# Antibody substitutions against a cro/C1-type HTH protein

A leucine set in a helix, between an isoleucine and a histidine, marked the middle of the binding site on this HTH cro/C1-type domain-containing protein from Eubacteriales. The binder was an antibody Fv, with its heavy chain (HC) and light chain (LC) each numbered sequentially. All structures and changes in binding described here were computed, and none was measured.

Target, possibly one domain of the protein: MGVSNKIKVLLILHNKKTADLAPCLDISVQGVRNKFTRNSFSADDLIKIADFLDCELAFILSDTQRISLALSDLRQDAKKSTDEKE

Starting design: VH: QVQLVQSGAEVKKPGSSVKVSCKASGGSIYSIVFSWVRQAPGQGLEWMGRINTHFGKTNYAQKFQGRVTITADKSTSTAYMELSSLRSEDTAVYYCARDEVKRSGEDFYLLIDVWGQGTAVTVSS VL: DIQMTQSPSSLSASVGDRVTITCRASQSVDDYLSWYQQKPGKAPKLLIYAADTLESGVPSRFSGSGSGTDFTLTITSLQPEDFATYYCQQESGGLYTFGQGTKVEIK

The two are predicted to dock like this:
């Protein structure tokens, strides 16, 4: 089962539609469809989806240890500076 | 194998409440939704509502809105259904069920797949 | 809530017969339609989901068809163990509705 299919399962378990990911990911509904078709969800997408569904996204190292990924781990939109400061 | 075990039969007076429990054992990681369905003697199946145990979010059939409360304890994998203001027409077998995610082709479906044994509730004077 | 109407309410048939049961939804439920079998004193058993997908372990003499509002369950050589009550159920939109049931009796 691929990542896109696991996202579909999470959505149906939460009574959400794929279109509900559009505002969550800040893209168009067609953009969401493209991500499903191409199986092109990024790590940042998964973090946002987990937050939207009130799920924890984590690497589980052991019964008592995990490394969680949260909104604080999102890649900041680091625009290249347009000021001339060097 | 998923198994659902319900609490035992109850005899209740009109105007009282009943709370039926349903403990799940086994199952897939996707089994977080429980439904309740009742069946009066000689009658058909009647869906009452469901709960998503992750959110605690419930959906109730219009007929039972205001009288039914469905809750769950996800740490013990147990769902509960409480029906208040009982009347004689509430005499029925009450089933819990786990809604399961099934695949057909590229699509996924959330539907009742696994049923408990049923709990007989009799409402009489 | 979406209403589900089954037809017929009951039927009599002999072993080996072909049996057809229909289910009509008051509005489109796409293919979010399941069929259940129930024997007296027992919990229902899932036969078919997604309108036409056979549940694991269910004999191939059972089949489903339809989409939208009109659905059919077919048993293509009725066996003694198939005498039971059959229900359709829609699961579109987070609120489920059962049909009233169809009792299949031995002739």
């Amino acid at each position: 089962m691929g990542v896109s299919n696991k996202i579909k399962v999470l959505l149906i378990l939460h009574n959400k539609k794929t279109a509900d990911l559009a505002p969550c990911l800040d893209i168009s509904v067609q953009g969401v469809r493209n991500k499903f078709t191409r199986n092109s969800f990024s790590a940042d997408d998964l973090i946002k989806i987990a937050d939207f569904l009130d799920c924890e996204l984590a690497f589980i190292l052991s019964d008592t240890q995990r490394i969680s990924l949260a909104l604080s781990d999102l890649r900041q939109d680091a625009k290249k500076s347009t000021d001339e400061k060097e | 194998q998923v198994q659902l075990v319900q609490s035992g039969a109850e005899v209740k007076k009109p105007g009282s409440s009943v709370k039926v429990s349903c403990k799940a054992s086994g199952g897939s990681i996707y089994s977080i939704v429980f439904s309740w369905v009742r069946q009066a003697p000689g009658q058909g199946l009647e869906w009452m509502g469901r709960i998503n145990t992750h959110f605690g979010k419930t959906n109730y059939a219009q007929k039972f809105q205001g009288r039914v409360t469905i809750t769950a304890d996800k740490s013990t994998s147990t769902a509960y259904m409480e029906l208040s203001s009982l009347r004689s027409e509430d005499t029925a077998v009450y089933y819990c069920a786990r809604d399961e995610v099934k695949r057909s082709g590229e699509d996924f479906y959330l539907l009742i797949d696994v049923w408990g044994q049923g709990t007989a509730v009799t409402v009489s004077s | 809530d979406i209403q589900m109407t089954q037809s017929p309410s009951s039927l009599s048939a002999s072993v080996g017969d072909r049996v057809t049961i229909t289910c009509r939804a008051s509005q489109s439920v796409d293919d979010y339609l399941s069929w259940y079998q129930q024997k007296p004193g027992k919990a229902p058993k899932l036969l078919i989901y997604a309108a036409d997908t056979l549940e694991s372990g269910v004999p191939s003499r059972f089949s489903g068809s339809g989409s939208g509002t009109d659905f059919t369950l077919t048993i293509t050589s009725l066996q003694p163990e198939d005498f039971a009550t059959y229900y359709c159920q829609q699961e579109s939109g987070g609120l489920y509705t059962f049909g009233q049931g169809t009792k299949v009796e031995i002739k």

Antibody residues carry HC or LC, and unprefixed residues belong to the target. Initially, CDR-H3 lay along the helical residues N5, K8, V9, I12 and L13, while CDR-H2 met L13, H14, L53 and the loop residues D54 and C55. Each variant was compared with the baseline, the best design up to that point.

## 1. HC F108M

HC F108M, in CDR-H3, weakened predicted binding. The phenylalanine had covered M1, N5, K8 and V9. Methionine kept N5 and K8 and reached I12, but gave up M1 and V9, suggesting that a broad ring covered this patch better than a flexible chain.

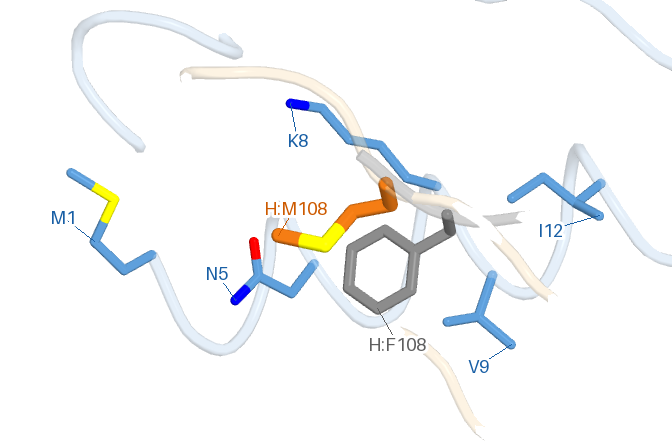
HC F108M beside target M1, N5, K8, V9 and I12, with the old side chain gray, the new one orange and target residues blue. These views use one predicted model apiece and draw its polar contacts as dashes; some don't hold up in repeat predictions, and the text doesn't count them.

## 2. HC V101P

With HC V101P, also in CDR-H3, the modelled interaction became much weaker. Valine had rested against V9 and L13, whereas the proline variant could not be placed reliably. Proline restricts the backbone and removes its amide hydrogen, which may have distorted the loop.

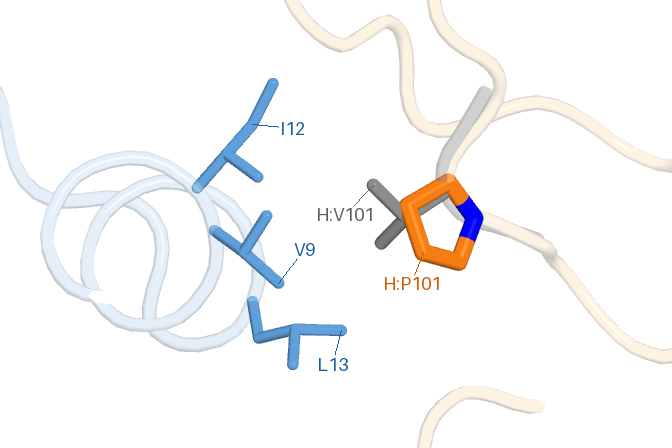
HC V101P, laid onto the baseline pose, with target V9, I12 and L13.

## 3. HC L110I

HC L110I ranked far lower. This CDR-H3 leucine had leaned on I12, and its isomer left the binding arrangement uncertain. Both are hydrophobic, so the likely difference was shape: isoleucine branches closer to the backbone.

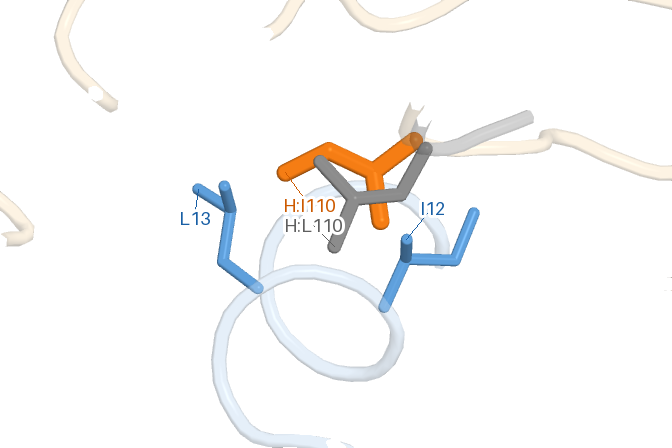
HC L110I with target I12 and L13.

## 4. HC F55L

HC F55L, in CDR-H2, strengthened predicted binding. Phenylalanine had touched H14, L53 and D54, and leucine retained only H14 and D54. The lost contact did not explain the gain, though a smaller aliphatic group may have fitted this partly polar edge more easily. This variant became the baseline.

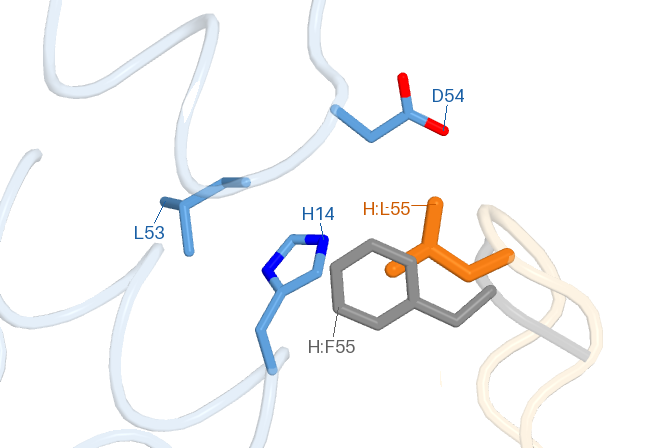
HC F55L with target H14, L53 and D54.

## 5. LC E91D

Predicted binding was much weaker with LC E91D in CDR-L3. The glutamate had made no consistent target contact, yet shortening it left no dependable model of the complex. Contacts offered no explanation; a role in supporting the antibody's own loops was possible.

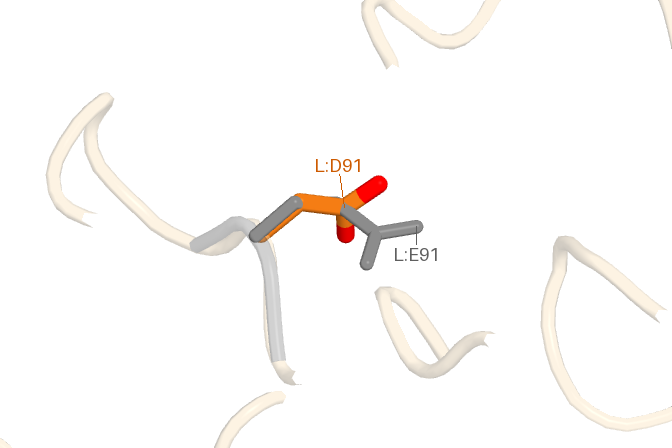
LC E91D, laid onto the baseline pose, with no target residue close enough to draw.

## 6. HC N52L

HC N52L weakened the modelled interaction. The CDR-H2 asparagine had formed a hydrogen bond to the backbone of L13. Leucine, whose side chain cannot do so, only grazed V9 and L13, and the antibody bound in a different orientation. The bond had probably helped position it.

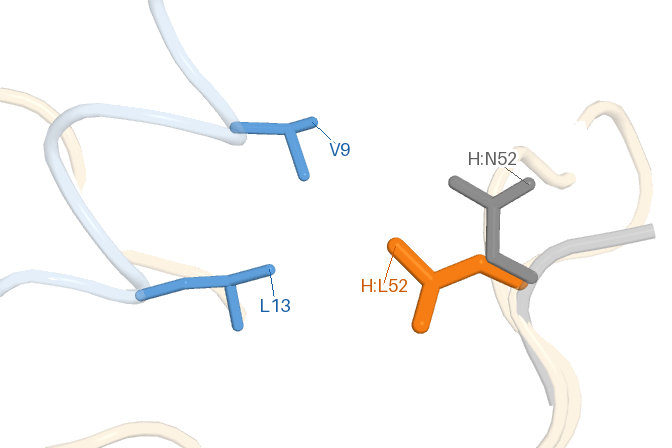
HC N52L with target V9 and L13, the old binder laid onto the new pose.

## 7. HC K102L

The CDR-H3 substitution HC K102L ranked much lower. Neither lysine nor leucine engaged the target consistently, so direct contacts could not account for this. Exchanging a charge for a hydrophobic group may have changed the loop's preferred shape.

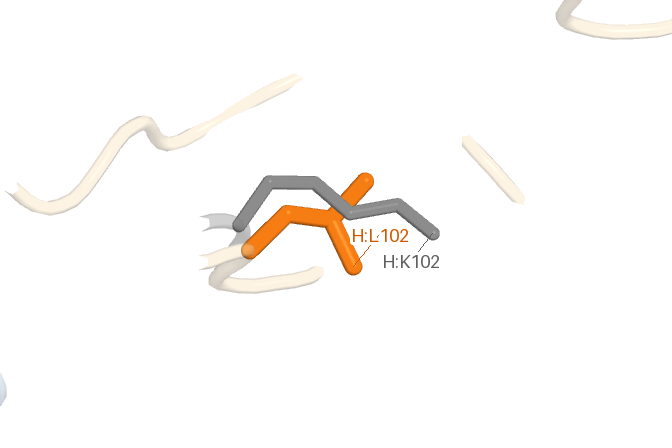
HC K102L, with no target residue near enough to show.

## 8. HC V33P

HC V33P, in CDR-H1, made predicted binding far weaker. Valine had only brushed L13, and with proline no convincing placement emerged. So light a contact pointed to backbone disruption as the likelier cause.

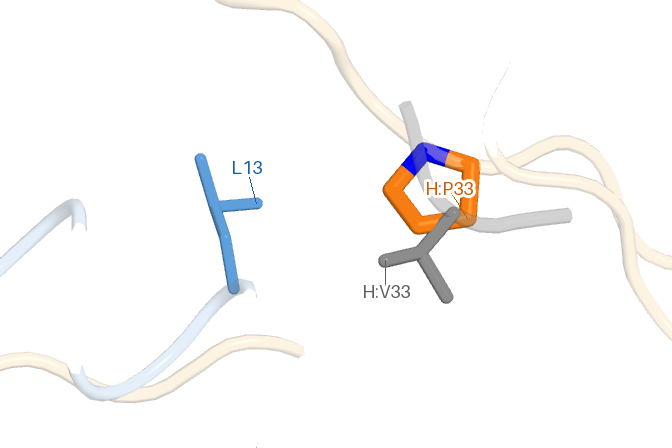
HC V33P with target L13.

## 9. HC L110Y

The modelled interaction weakened sharply with HC L110Y. In this baseline, the CDR-H3 leucine sat against both I12 and L13; the tyrosine variant had no trustworthy pose. Taken with the isoleucine result, this suggested a hydrophobic space sensitive to both bulk and branching.

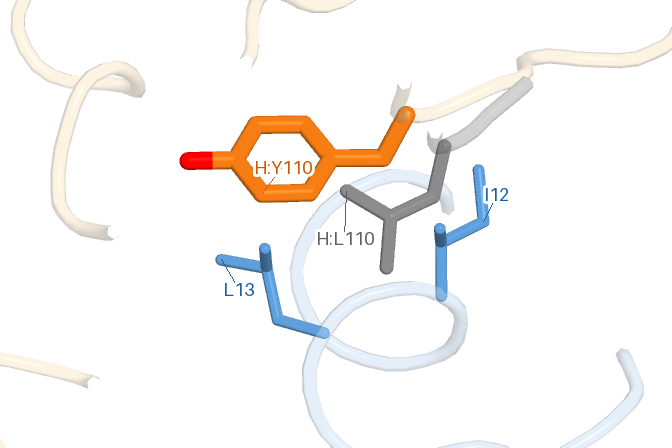
HC L110Y with target I12 and L13.

## 10. HC R103N

HC R103N, in CDR-H3, ranked well below the baseline, by a large margin. Arginine had made only glancing contact with N5, and the shorter, neutral asparagine left the complex poorly defined. That contact hardly explained the loss, which may have involved charge or loop conformation.

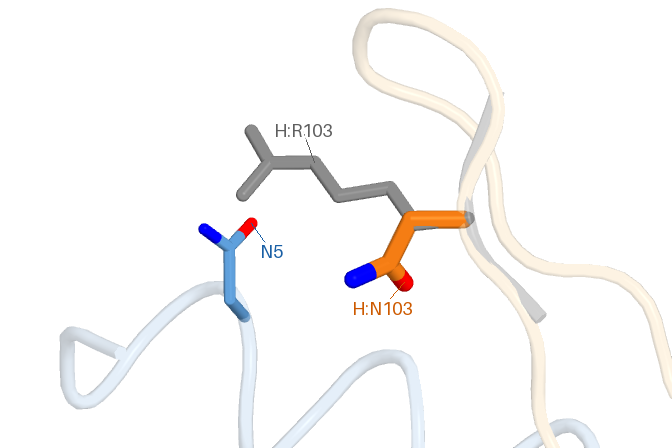
HC R103N, laid onto the baseline pose, with target N5.

## 11. LC G94P

LC G94P, in CDR-L3, gave weaker predicted binding. Glycine had skimmed the loop residue N15, and proline pressed against it more fully. The added contact may have been outweighed by the loss of glycine's backbone freedom.

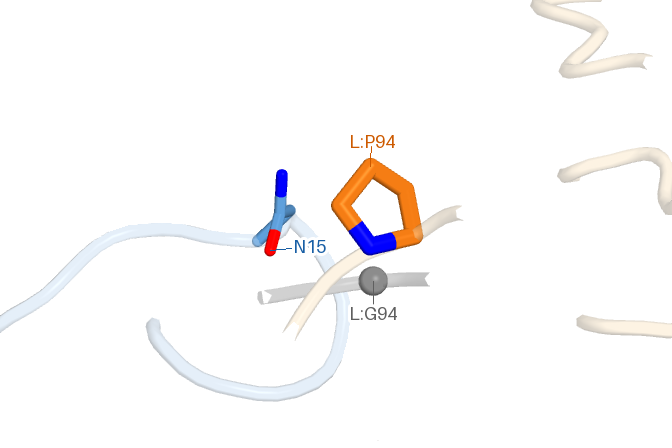
LC G94P with target N15.

## 12. HC and LC contacts with LC G94H

LC G94H ranked lower. Histidine turned glycine's faint contact with N15 into a hydrogen bond, but HC L55 lost its contact with D54. Both replacements at this position engaged N15 more and fared worse, suggesting that glycine's small size or flexibility mattered more.

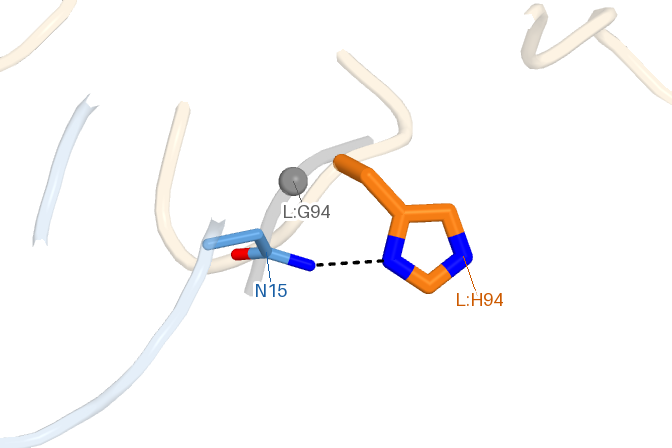
LC G94H with target N15.

## 13. HC L55G

With HC L55G, predicted binding became far weaker. Glycine removed the side chain that had met H14 and D54, and the antibody could no longer be positioned with confidence. Although leucine had outranked phenylalanine, this CDR-H2 position apparently still needed some bulk.

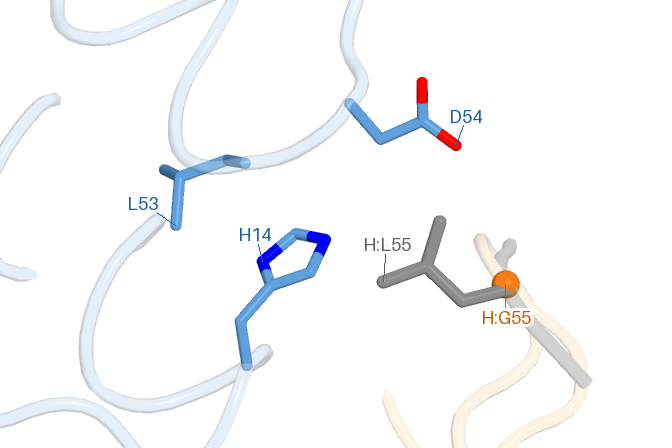
HC L55G, laid onto the baseline pose, with target H14, L53 and D54.

## 14. HC V101I

HC V101I made the modelled interaction weaker. Valine had nestled among V9, I12 and L13, while isoleucine reached only V9 and L13. Elsewhere, HC F108 gained M1 and HC L55 lost D54. The extra carbon may have nudged CDR-H3 out of a snug fit.

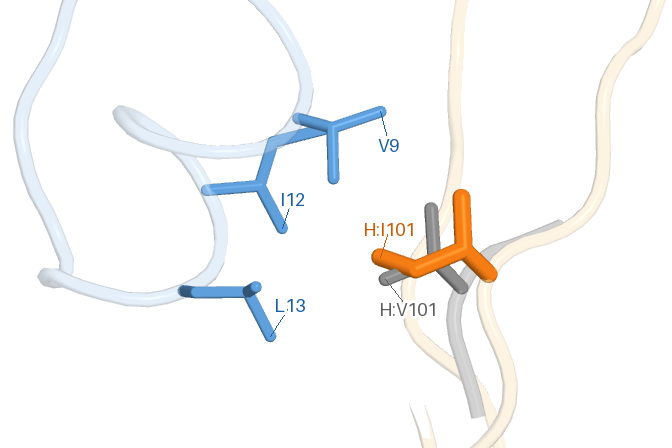
HC V101I with target V9, I12 and L13.

## 15. HC N52H

HC N52H ranked far below the baseline. Asparagine's hydrogen bond to the L13 backbone gave way to a model with no reliable binding position. Histidine can also form hydrogen bonds, so together with the leucine result, this suggested a need for asparagine's particular size and geometry.

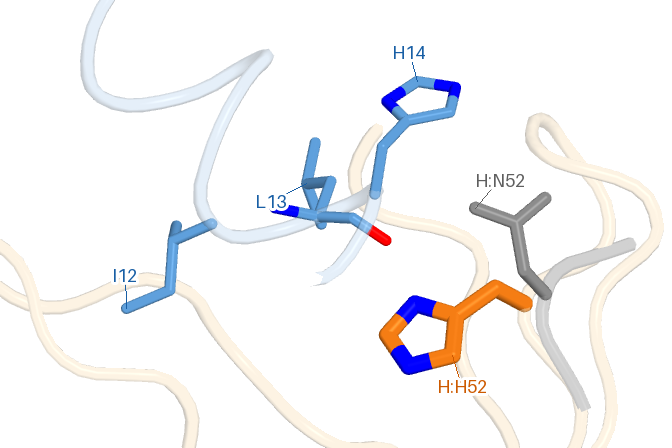
HC N52H, laid onto the baseline pose, with target I12, L13 and H14.

## 16. HC Y30M

Predicted binding weakened with HC Y30M in CDR-H1. Tyrosine had lain against V9, whereas methionine found no lasting contact. As at HC position 108, a rigid ring seemed to cover the helix surface better.

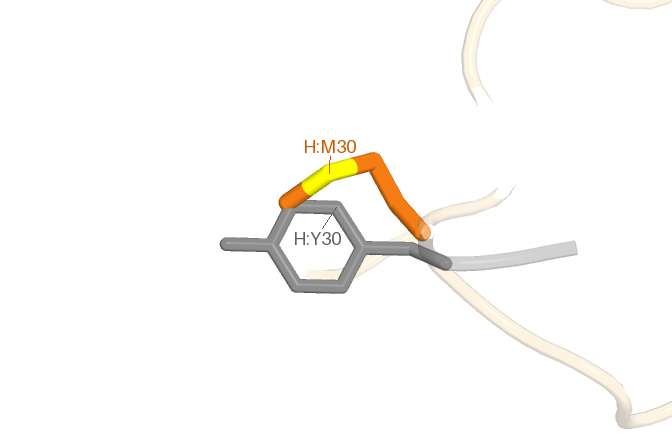
HC Y30M, the old binder laid onto the new pose, with no target residue close enough to draw.

## 17. HC L55Y

HC L55Y ranked lower. Tyrosine kept leucine's contact with H14 but not D54. Neighbouring HC H54 lost its contacts with H14 and C55 and its hydrogen bond to the D54 backbone, while the backbone of LC G93 gained a hydrogen bond to N15. The ring may have crowded CDR-H2, consistent with leucine also outranking phenylalanine.

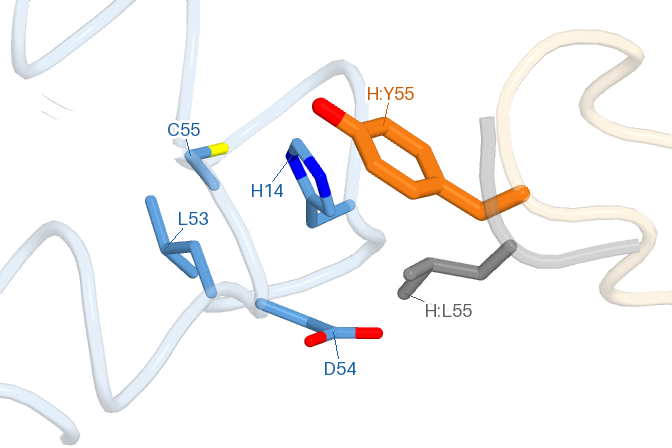
HC L55Y with target H14, L53, D54 and C55.

## 18. HC I29E

HC I29E, in CDR-H1, strengthened the modelled interaction. Isoleucine had no regular target contact, while glutamate came lightly against K6. Opposite charges may have helped, although no salt bridge was evident. HC F108 also gained M1, while HC L55 lost H14 and HC V101 lost I12, so the cause remained uncertain. The substitution was kept.

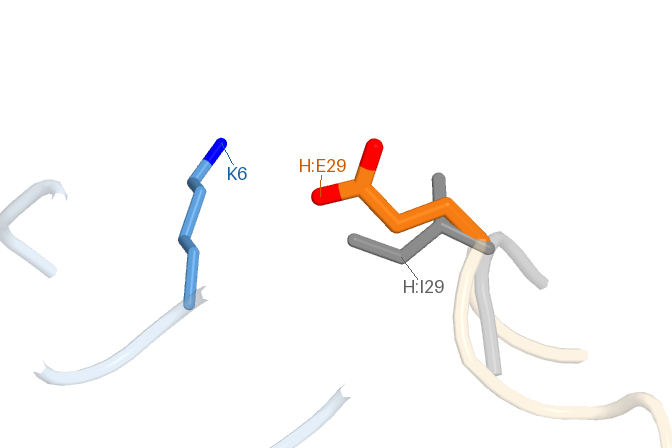
HC I29E with target K6.

## The resulting design

The best design combined HC I29E + HC F55L. It ranked far higher than the start, with a moderately confident predicted interface.

Final design: VH: QVQLVQSGAEVKKPGSSVKVSCKASGGSEYSIVFSWVRQAPGQGLEWMGRINTHLGKTNYAQKFQGRVTITADKSTSTAYMELSSLRSEDTAVYYCARDEVKRSGEDFYLLIDVWGQGTAVTVSS VL: DIQMTQSPSSLSASVGDRVTITCRASQSVDDYLSWYQQKPGKAPKLLIYAADTLESGVPSRFSGSGSGTDFTLTITSLQPEDFATYYCQQESGGLYTFGQGTKVEIK

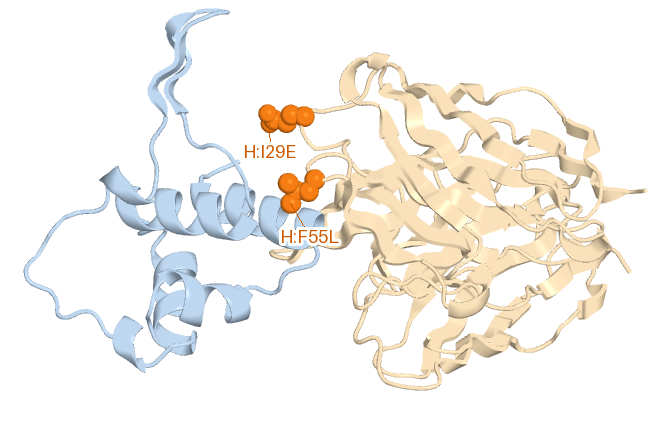
The whole final complex, with the target pale blue, the binder pale orange and side chains that differ from the start as orange spheres.

## What the predictions favored

The predictions favored closely fitted hydrophobic side chains along the target helix. HC V101 met V9 and L13, and HC L110 and the untested HC I32 also met L13. Aromatic rings were preferred to methionine at HC Y30, over M1 and V9, and at HC F108, over M1, N5, K8 and V9.

At the polar edge, they favored asparagine at HC position 52, bonded to the L13 backbone, and a medium aliphatic side chain at HC position 55, beside D54. Glutamate at HC position 29 was preferred to isoleucine near K6. HC H54 formed hydrogen bonds to H14 and the D54 backbone, and the backbone of HC E106 bonded to K8, but neither position was varied. Also untested was HC K57, whose positive charge lay close to that of K16.

The predictions argued against proline at the loop positions tried, extra bulk or altered branching against the helix, and either an aromatic ring or glycine at HC position 55. They also favored leaving LC E91, LC G94, HC K102 and HC R103 alone, although these touched the target little or not at all.